Scientist: The target is a DUF3969 family protein from Eubacteriales, possibly just one domain, and the binder is a nanobody, numbered sequentially.

Target: MFMNFLDNIISENEEKILLINIVGVLETLRKGNLSINEAEKFLFSPYFINKLKRGDCNYEIIDILERGCELEDIASLLPQNLEKNIMELKEQALKVIKKYPKFENKFWV

Starting nanobody: QVQLQESGGGLVQPGGSLRLSCAASGSSISKYMTGWYRQPPGKQREWVATILRSGSLQYADSVKGRFAISRDNAKNTVYLQMNDLKPEDTAVYYCNAVRGGRQSWGQGTQVTVSS

Folding the sequences together gives this model.
Amino acid sequence: MFMNFLDNIISENEEKILLINIVGVLETLRKGNLSINEAEKFLFSPYFINKLKRGDCNYEIIDILERGCELEDIASLLPQNLEKNIMELKEQALKVIKKYPKFENKFWV
Amino acid sequence: QVQLQESGGGLVQPGGSLRLSCAASGSSISKYMTGWYRQPPGKQREWVATILRSGSLQYADSVKGRFAISRDNAKNTVYLQMNDLKPEDTAVYYCNAVRGGRQSWGQGTQVTVSS
Repeated sequence: MFMNFLDNIISENEEKILLINIVGVLETLRKGNLSINEAEKFLFSPYFINKLKRGDCNYEIIDILERGCELEDIASLLPQNLEKNIMELKEQALKVIKKYPKFENKFWV
Repeated sequence: QVQLQESGGGLVQPGGSLRLSCAASGSSISKYMTGWYRQPPGKQREWVATILRSGSLQYADSVKGRFAISRDNAKNTVYLQMNDLKPEDTAVYYCNAVRGGRQSWGQGTQVTVSS
């Protein structure tokens, strides 16, 4: 299903799909069904972020991912702040999604 | 290894203001999550404010709206602007810097709010 994240240039539809996955990962983290370490392997990695930067990915997505890379430090030092930071980051991603056009085509068929 | 030195503490009247400085040496402060903690007389150290590497700001509820944390990368310094000070803000204030789970702490600066 998932588009090839590792393409050098990322389309507007792929950016919207990435944002939806970011929201899903953040909610799964908040519910305790995904560890921060797992989320770092999936989305919140400097390697992945650098690939997206080279592909001129929307800076608003880059900002969200870079903030996601700080969640481990928050969990370690300020665990009482973790849920609030996850929620704020999720809301940031949801606001960015609103800027994207409606999907016109089926993706899984 | 980053080393930290606080300054700017002192005696101030209730309602007054102070600005604390945390000067870093040995490494760039921009590489760290940095923050301020305080230890009131006879109490445990408590968190006050943090500035994340991204620049995101976090505050304890007791200081929201009165305190502001900031970072000046050119001066390698983190600041805590404290406004509308209250007697309960009396404490030794410490800065810290965190990277990779490792913490560095300053030696502290005394803030006393007294009529």

What is the site like?

Colleague: It is mostly helical, with the target's acidic E70, E72 and D73 beside hydrophobic I74, L77 and L78. These structures are computed, so every effect on binding is a prediction, not a measurement.

Scientist: Each mutant is built on the current lead, initially the starting nanobody. Take R53Y+Q58T+N96Y in the binder. R53 salt-bridges target D73 and contacts E70, Q58 hydrogen-bonds to N85, and N96 has no steady partner. How is recognition affected?

Colleague: Predicted recognition suffers badly, and no reliable pose emerges. Losing the salt bridge may contribute, but the three replacements cannot be separated.

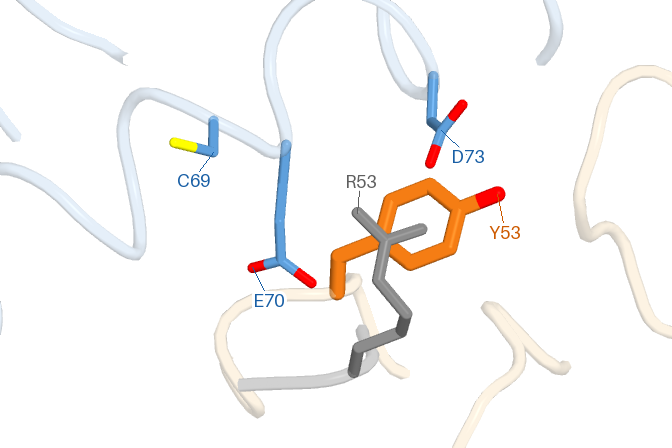
R53Y overlaid on the starting pose near target C69, E70 and D73, with the old side chain gray, the new orange and the target blue. Here and below, any dashes link polar atoms that lie close in one sampled model; some don't hold up in repeat predictions, and the text doesn't count them.

Scientist: Does L52V+S54E+G100R give better affinity? Binder L52 rests against target E70 and I74, S54 hydrogen-bonds to E70, and G100 makes no regular contact.

Colleague: No, poorer predicted affinity, with an uncertain pose. Glutamate could repel E70 and valine may fall short of I74, though neither is tested alone.

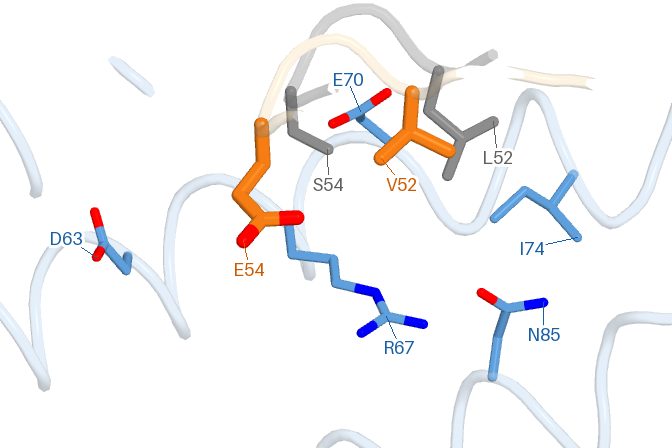
S54E and L52V with target R67, E70 and I74.

Scientist: Is binding diminished by S56I? That CDR2 serine has no steady partner.

Colleague: No, predicted binding is enhanced. Isoleucine lies against target R67, probably using the hydrocarbon part of its side chain. The binder also adds contacts with D73, I74 and L77, though S54 loses its hydrogen bonds to E70. This becomes the current lead.

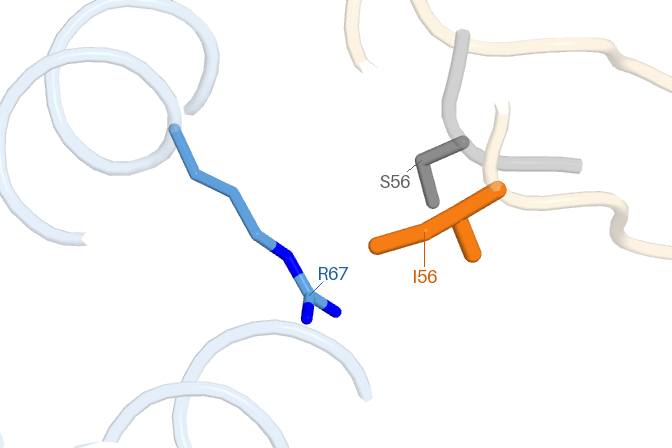
S56I beside target R67.

Scientist: What does G101I do to recognition? In this lead, the CDR3 glycine's backbone hydrogen-bonds to target D73.

Colleague: Recognition suffers in the prediction. Isoleucine finds no steady partner, the bond disappears, and binder Y37 leaves L77. A branched hydrophobic side chain may suit this acidic edge poorly.

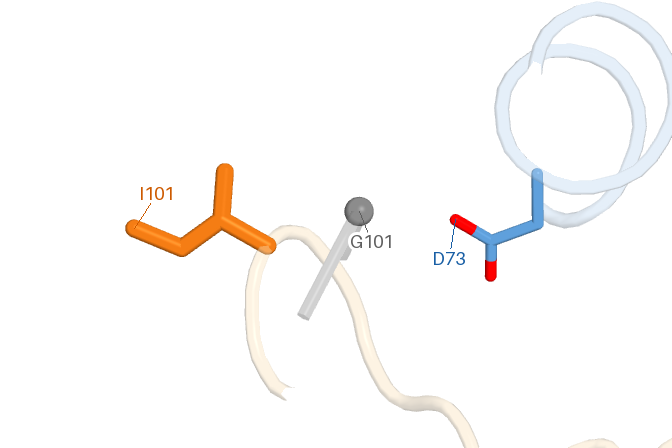
G101I near target D73.

Scientist: Does L52H improve affinity over the leucine, which touches target E70 and I74?

Colleague: No, predicted affinity is far poorer, and the binder has no dependable placement. A rigid, polar ring probably cannot match leucine's fit against I74.

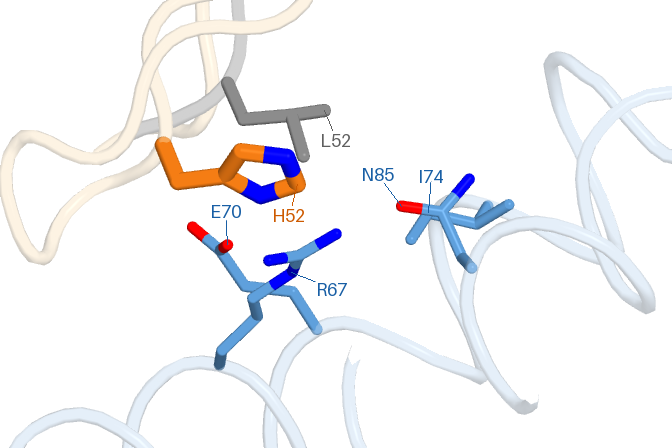
L52H with target R67, E70, I74 and N85.

Scientist: Does V98Y diminish binding? This CDR3 valine sits against target D73 and L77.

Colleague: No, modelled binding is enhanced. Tyrosine keeps both partners and plausibly covers them more fully. Binder S54 regains a hydrogen bond to E70, while the Y37 contact and G101 bond are lost. Y98 is carried forward.

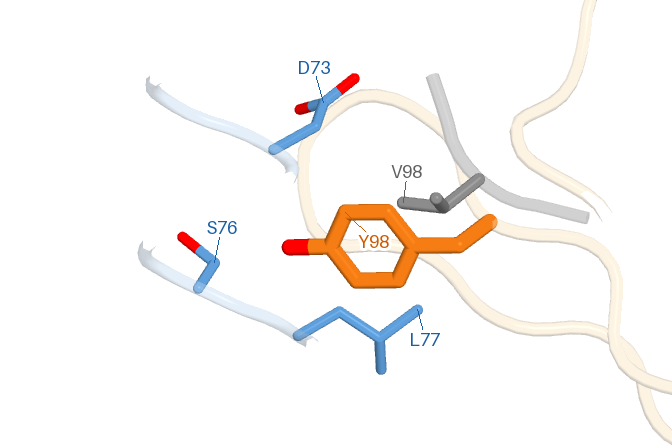
V98Y with target D73, S76 and L77.

Scientist: Can you explain the effect of M33R on recognition? The CDR1 methionine touches target D73, I74 and L77.

Colleague: Predicted recognition suffers severely, with no trustworthy pose. Although D73 is nearby, arginine would probably bury its charge against the hydrophobic I74 and L77.

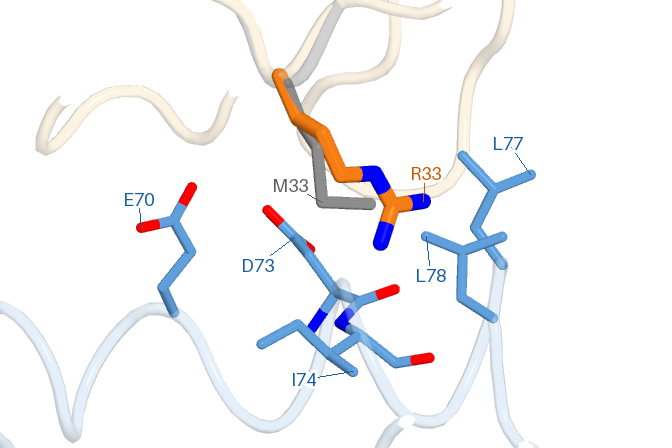
M33R overlaid on the lead's pose, with target D73, I74 and L77.

Scientist: With Y98 present, does L52H give better affinity? Leucine still contacts target E70 and I74.

Colleague: No, computed affinity is again far poorer and the pose unresolved. That reinforces the case for a nonpolar side chain here.

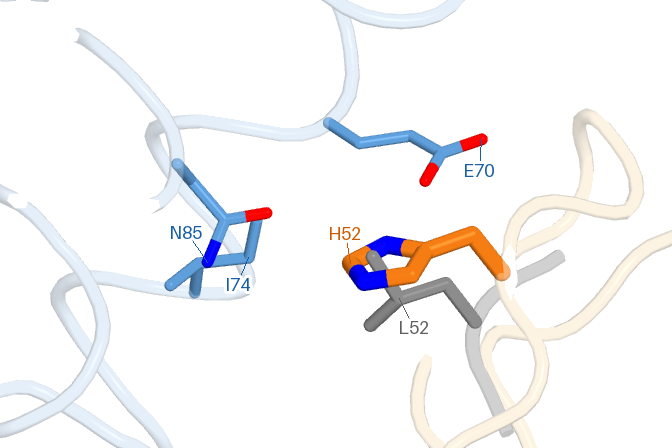
L52H with target E70, I74 and N85.

Scientist: Is binding diminished in M33K+Y98I+R99H? Binder M33 and Y98 share target D73 and L77, M33 also reaches I74, and R99 lacks a steady partner.

Colleague: Yes, greatly diminished in the prediction, with no settled pose. Lysine may repeat arginine's problem at position 33, but the other replacements could contribute.

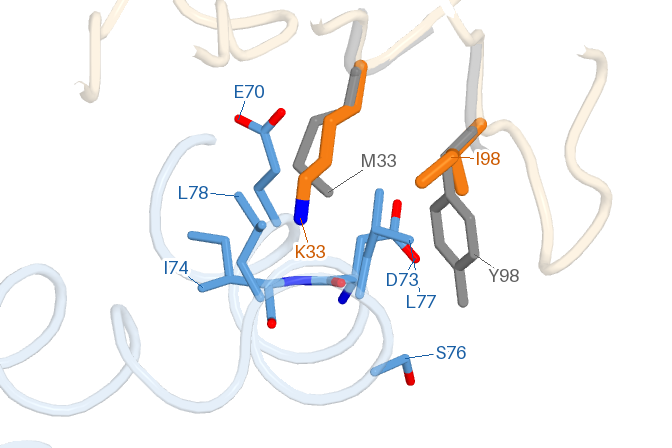
M33K and Y98I overlaid on the lead's pose, with target D73, I74 and L77.

Scientist: How does Y98M alone affect recognition, given the tyrosine's contacts with target D73 and L77?

Colleague: Predicted recognition looks essentially the same. Methionine keeps both, and the Y37 contact and G101 bond return as S54 trades an E70 hydrogen bond for contact with R67. An aromatic ring seems optional, but the current lead retains Y98.

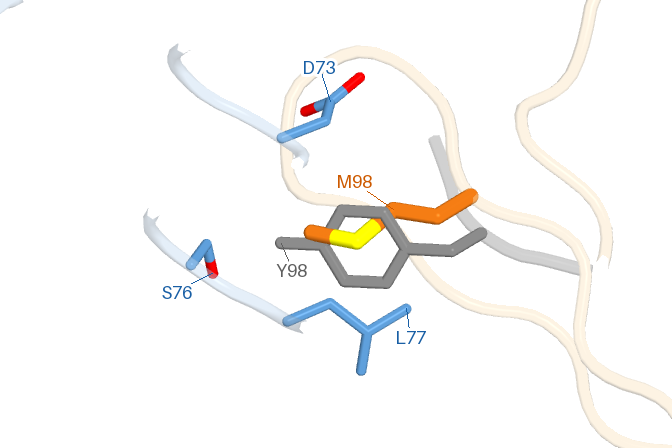
Y98M with target D73, S76 and L77.

Scientist: Does N96K raise affinity? Here the binder's asparagine only grazes target L77.

Colleague: No, predicted affinity is about equal. Lysine makes fuller contact with L77, apparently for no net benefit, so N96 stays.

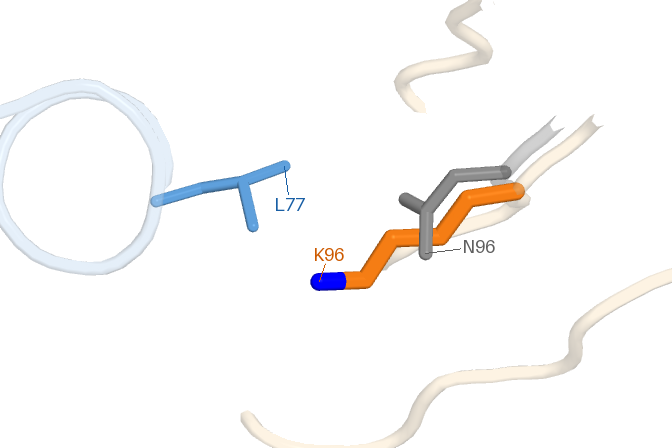
N96K beside target L77.

Scientist: Is binding diminished by R53Y+S54Y+G100L? Binder R53 salt-bridges target D73, both R53 and S54 hydrogen-bond to E70, and G100 brushes D73.

Colleague: Yes, modelled binding is diminished. Both tyrosines keep backbone bonds to E70, Y53 hydrogen-bonds to D73, and Y54 reaches E66. But the salt bridge goes, L100 has no steady partner, and M33 leaves I74 and L77. Those losses may outweigh the new contacts.

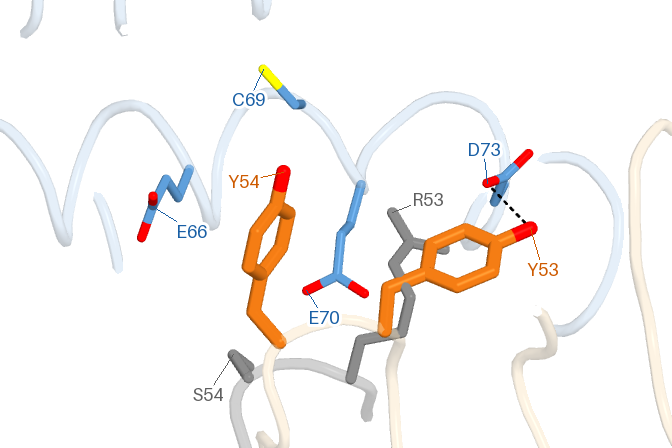
R53Y and S54Y with target E66, E70 and D73.

Scientist: What happens to recognition with M33I? Methionine still spans target D73, I74 and L77.

Colleague: Predicted recognition improves, and I33 joins the current lead. It touches D73 and L77 but not I74, so the contacts don't explain the gain. A less flexible hydrophobic side chain may simply cost less to hold in place.

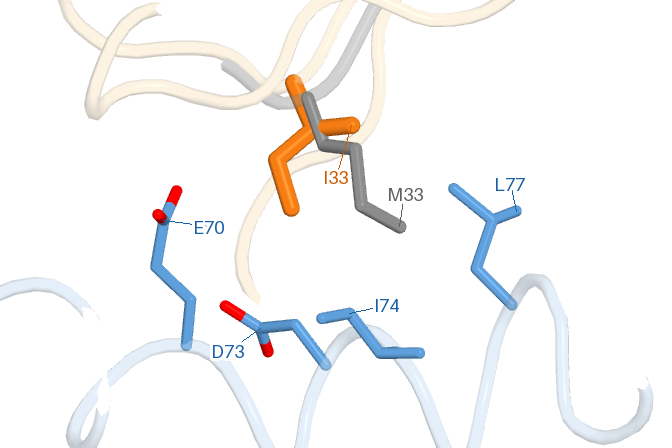
M33I with target E70, D73, I74 and L77.

Scientist: Does T50S+N96H+G101H give better affinity? Binder T50 meets target L78, while N96 and G101 have no steady contacts in this lead.

Colleague: Yes, better predicted affinity, and all three are kept. H101 lies against E72 and hydrogen-bonds to it, whereas S50 and H96 only skim L78 and L77. Binder Y98 gains a hydrogen bond to S76, G100 a backbone bond to D73, and I33 contact with E70, while W47 leaves N81 and Q103 leaves L77. The added polar bonds may explain the gain, but no single replacement can be credited.

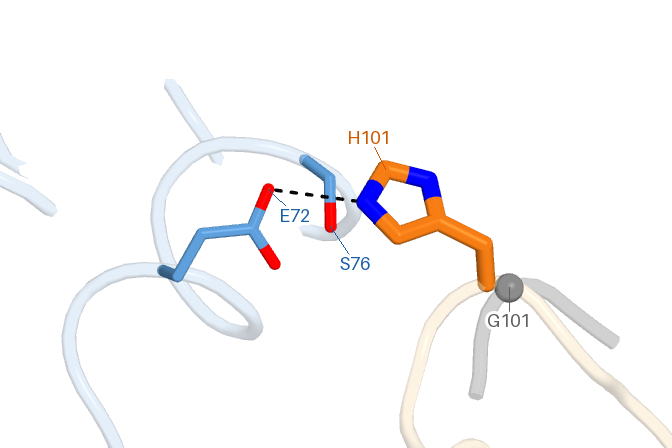
G101H with target E72 and S76.

Scientist: Does G100L diminish binding, now that the glycine's backbone bonds to target D73?

Colleague: Yes, predicted binding is diminished. Leucine makes no lasting contact, and although H96 settles against L77, the Y98 bond to S76 and I33 contact with E70 vanish. Glycine probably allows a loop shape that leucine disfavors.

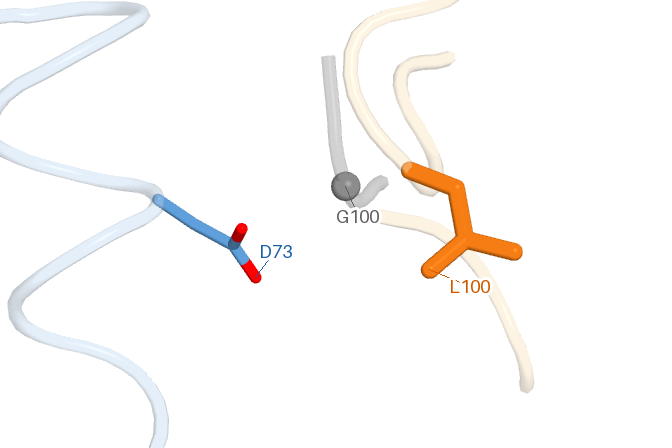
G100L near target D73.

Scientist: How does Y98R affect recognition? The tyrosine covers target D73 and L77 and hydrogen-bonds to S76.

Colleague: Recognition suffers sharply in the prediction. Arginine keeps S76 and L77 but loses D73, despite their opposite charges. The G100 and H101 hydrogen bonds also go, suggesting that a bulky, uncharged residue here supports CDR3.

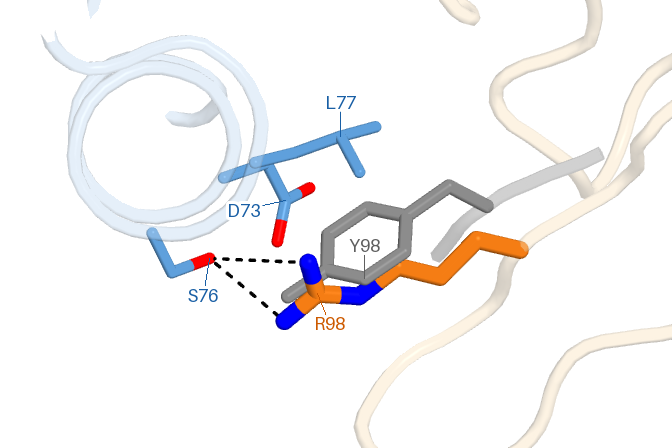
Y98R with target D73, S76 and L77.

Scientist: Does L52M+R53K+Y98S give better affinity? Binder L52 touches target E70 and I74, R53 engages E70 and D73, and Y98 meets D73, S76 and L77.

Colleague: No, far poorer predicted affinity. K53 preserves the salt bridge and backbone bond, but M52 keeps only I74 and S98 only L77. Packing around E70 thins, and the G100 and H101 bonds disappear. Keeping the charge seems insufficient, though the blame cannot be divided.

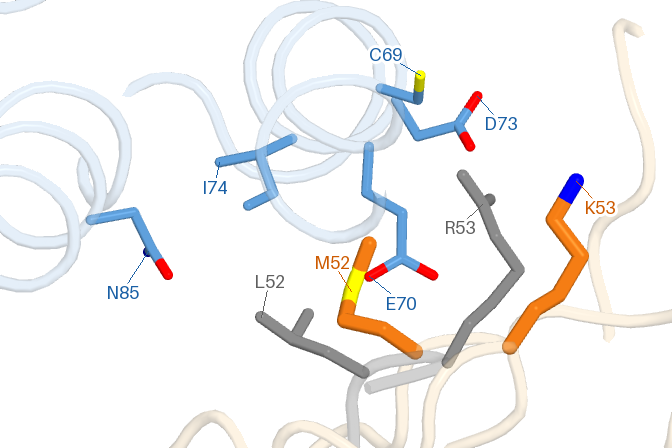
R53K and L52M with target E70, D73 and I74.

Scientist: Is binding diminished by I33M+I56S+H96N, which restores starting residues? Binder I33 touches target E70, D73 and L77, I56 meets R67, and H96 grazes L77.

Colleague: Yes, computed binding is diminished. M33 swaps E70 for L78, S56 only brushes R67 and its neighbors, and N96 still grazes L77. The G100 bond and H101's packing against E72 are lost. This fits the earlier gains from each isoleucine, without settling H96's role.

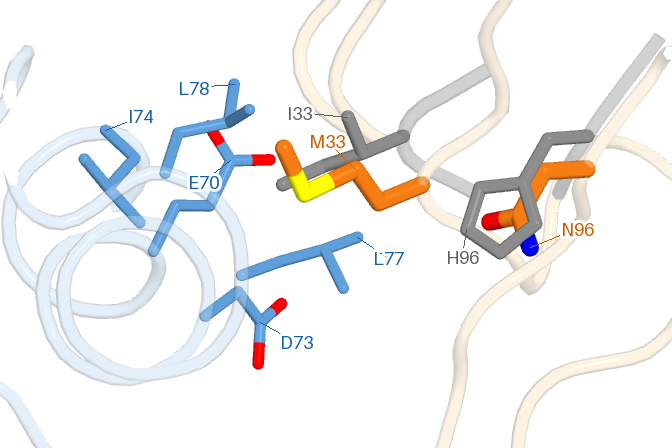
I33M and H96N with target E70, D73, L77 and L78.

Scientist: Which design is best overall?

Colleague: The one carrying M33I+T50S+S56I+N96H+V98Y+G101H. It is predicted to bind far better than the starting nanobody, with a confidently modelled interface.

Final nanobody: QVQLQESGGGLVQPGGSLRLSCAASGSSISKYITGWYRQPPGKQREWVASILRSGILQYADSVKGRFAISRDNAKNTVYLQMNDLKPEDTAVYYCHAYRGHRQSWGQGTQVTVSS

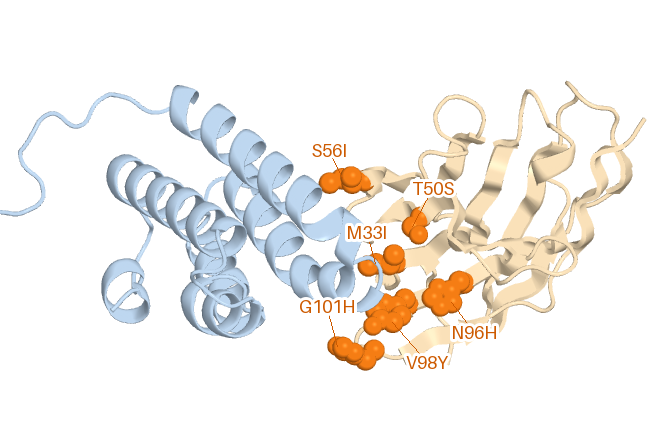
The final complex, with the target pale blue, the binder pale orange and side chains that differ from the start as orange spheres.

Scientist: So what does this target want from a binder?

Colleague: The predictions favor hydrophobic cover ringed by polar bonds. On the binder, that means isoleucine at 33 and a large uncharged residue, tyrosine or methionine, at 98, both over target D73 and L77. They also favor leucine at 52 against I74 and isoleucine at 56 against R67, with framework W47 covering L78.

Around these, binder R53 pairs with D73, S54 bonds to E70, Q58 to N81 and N85, and H101 to E72, though none is tested alone. Glycine at 100 appears to keep a backbone bond to D73 within reach.

The predictions disfavor arginine at 33 or 98, histidine at 52, leucine at 100 and isoleucine at 101. Acidic as this site is, added positive charge looks like a poor substitute for covering its hydrophobic residues.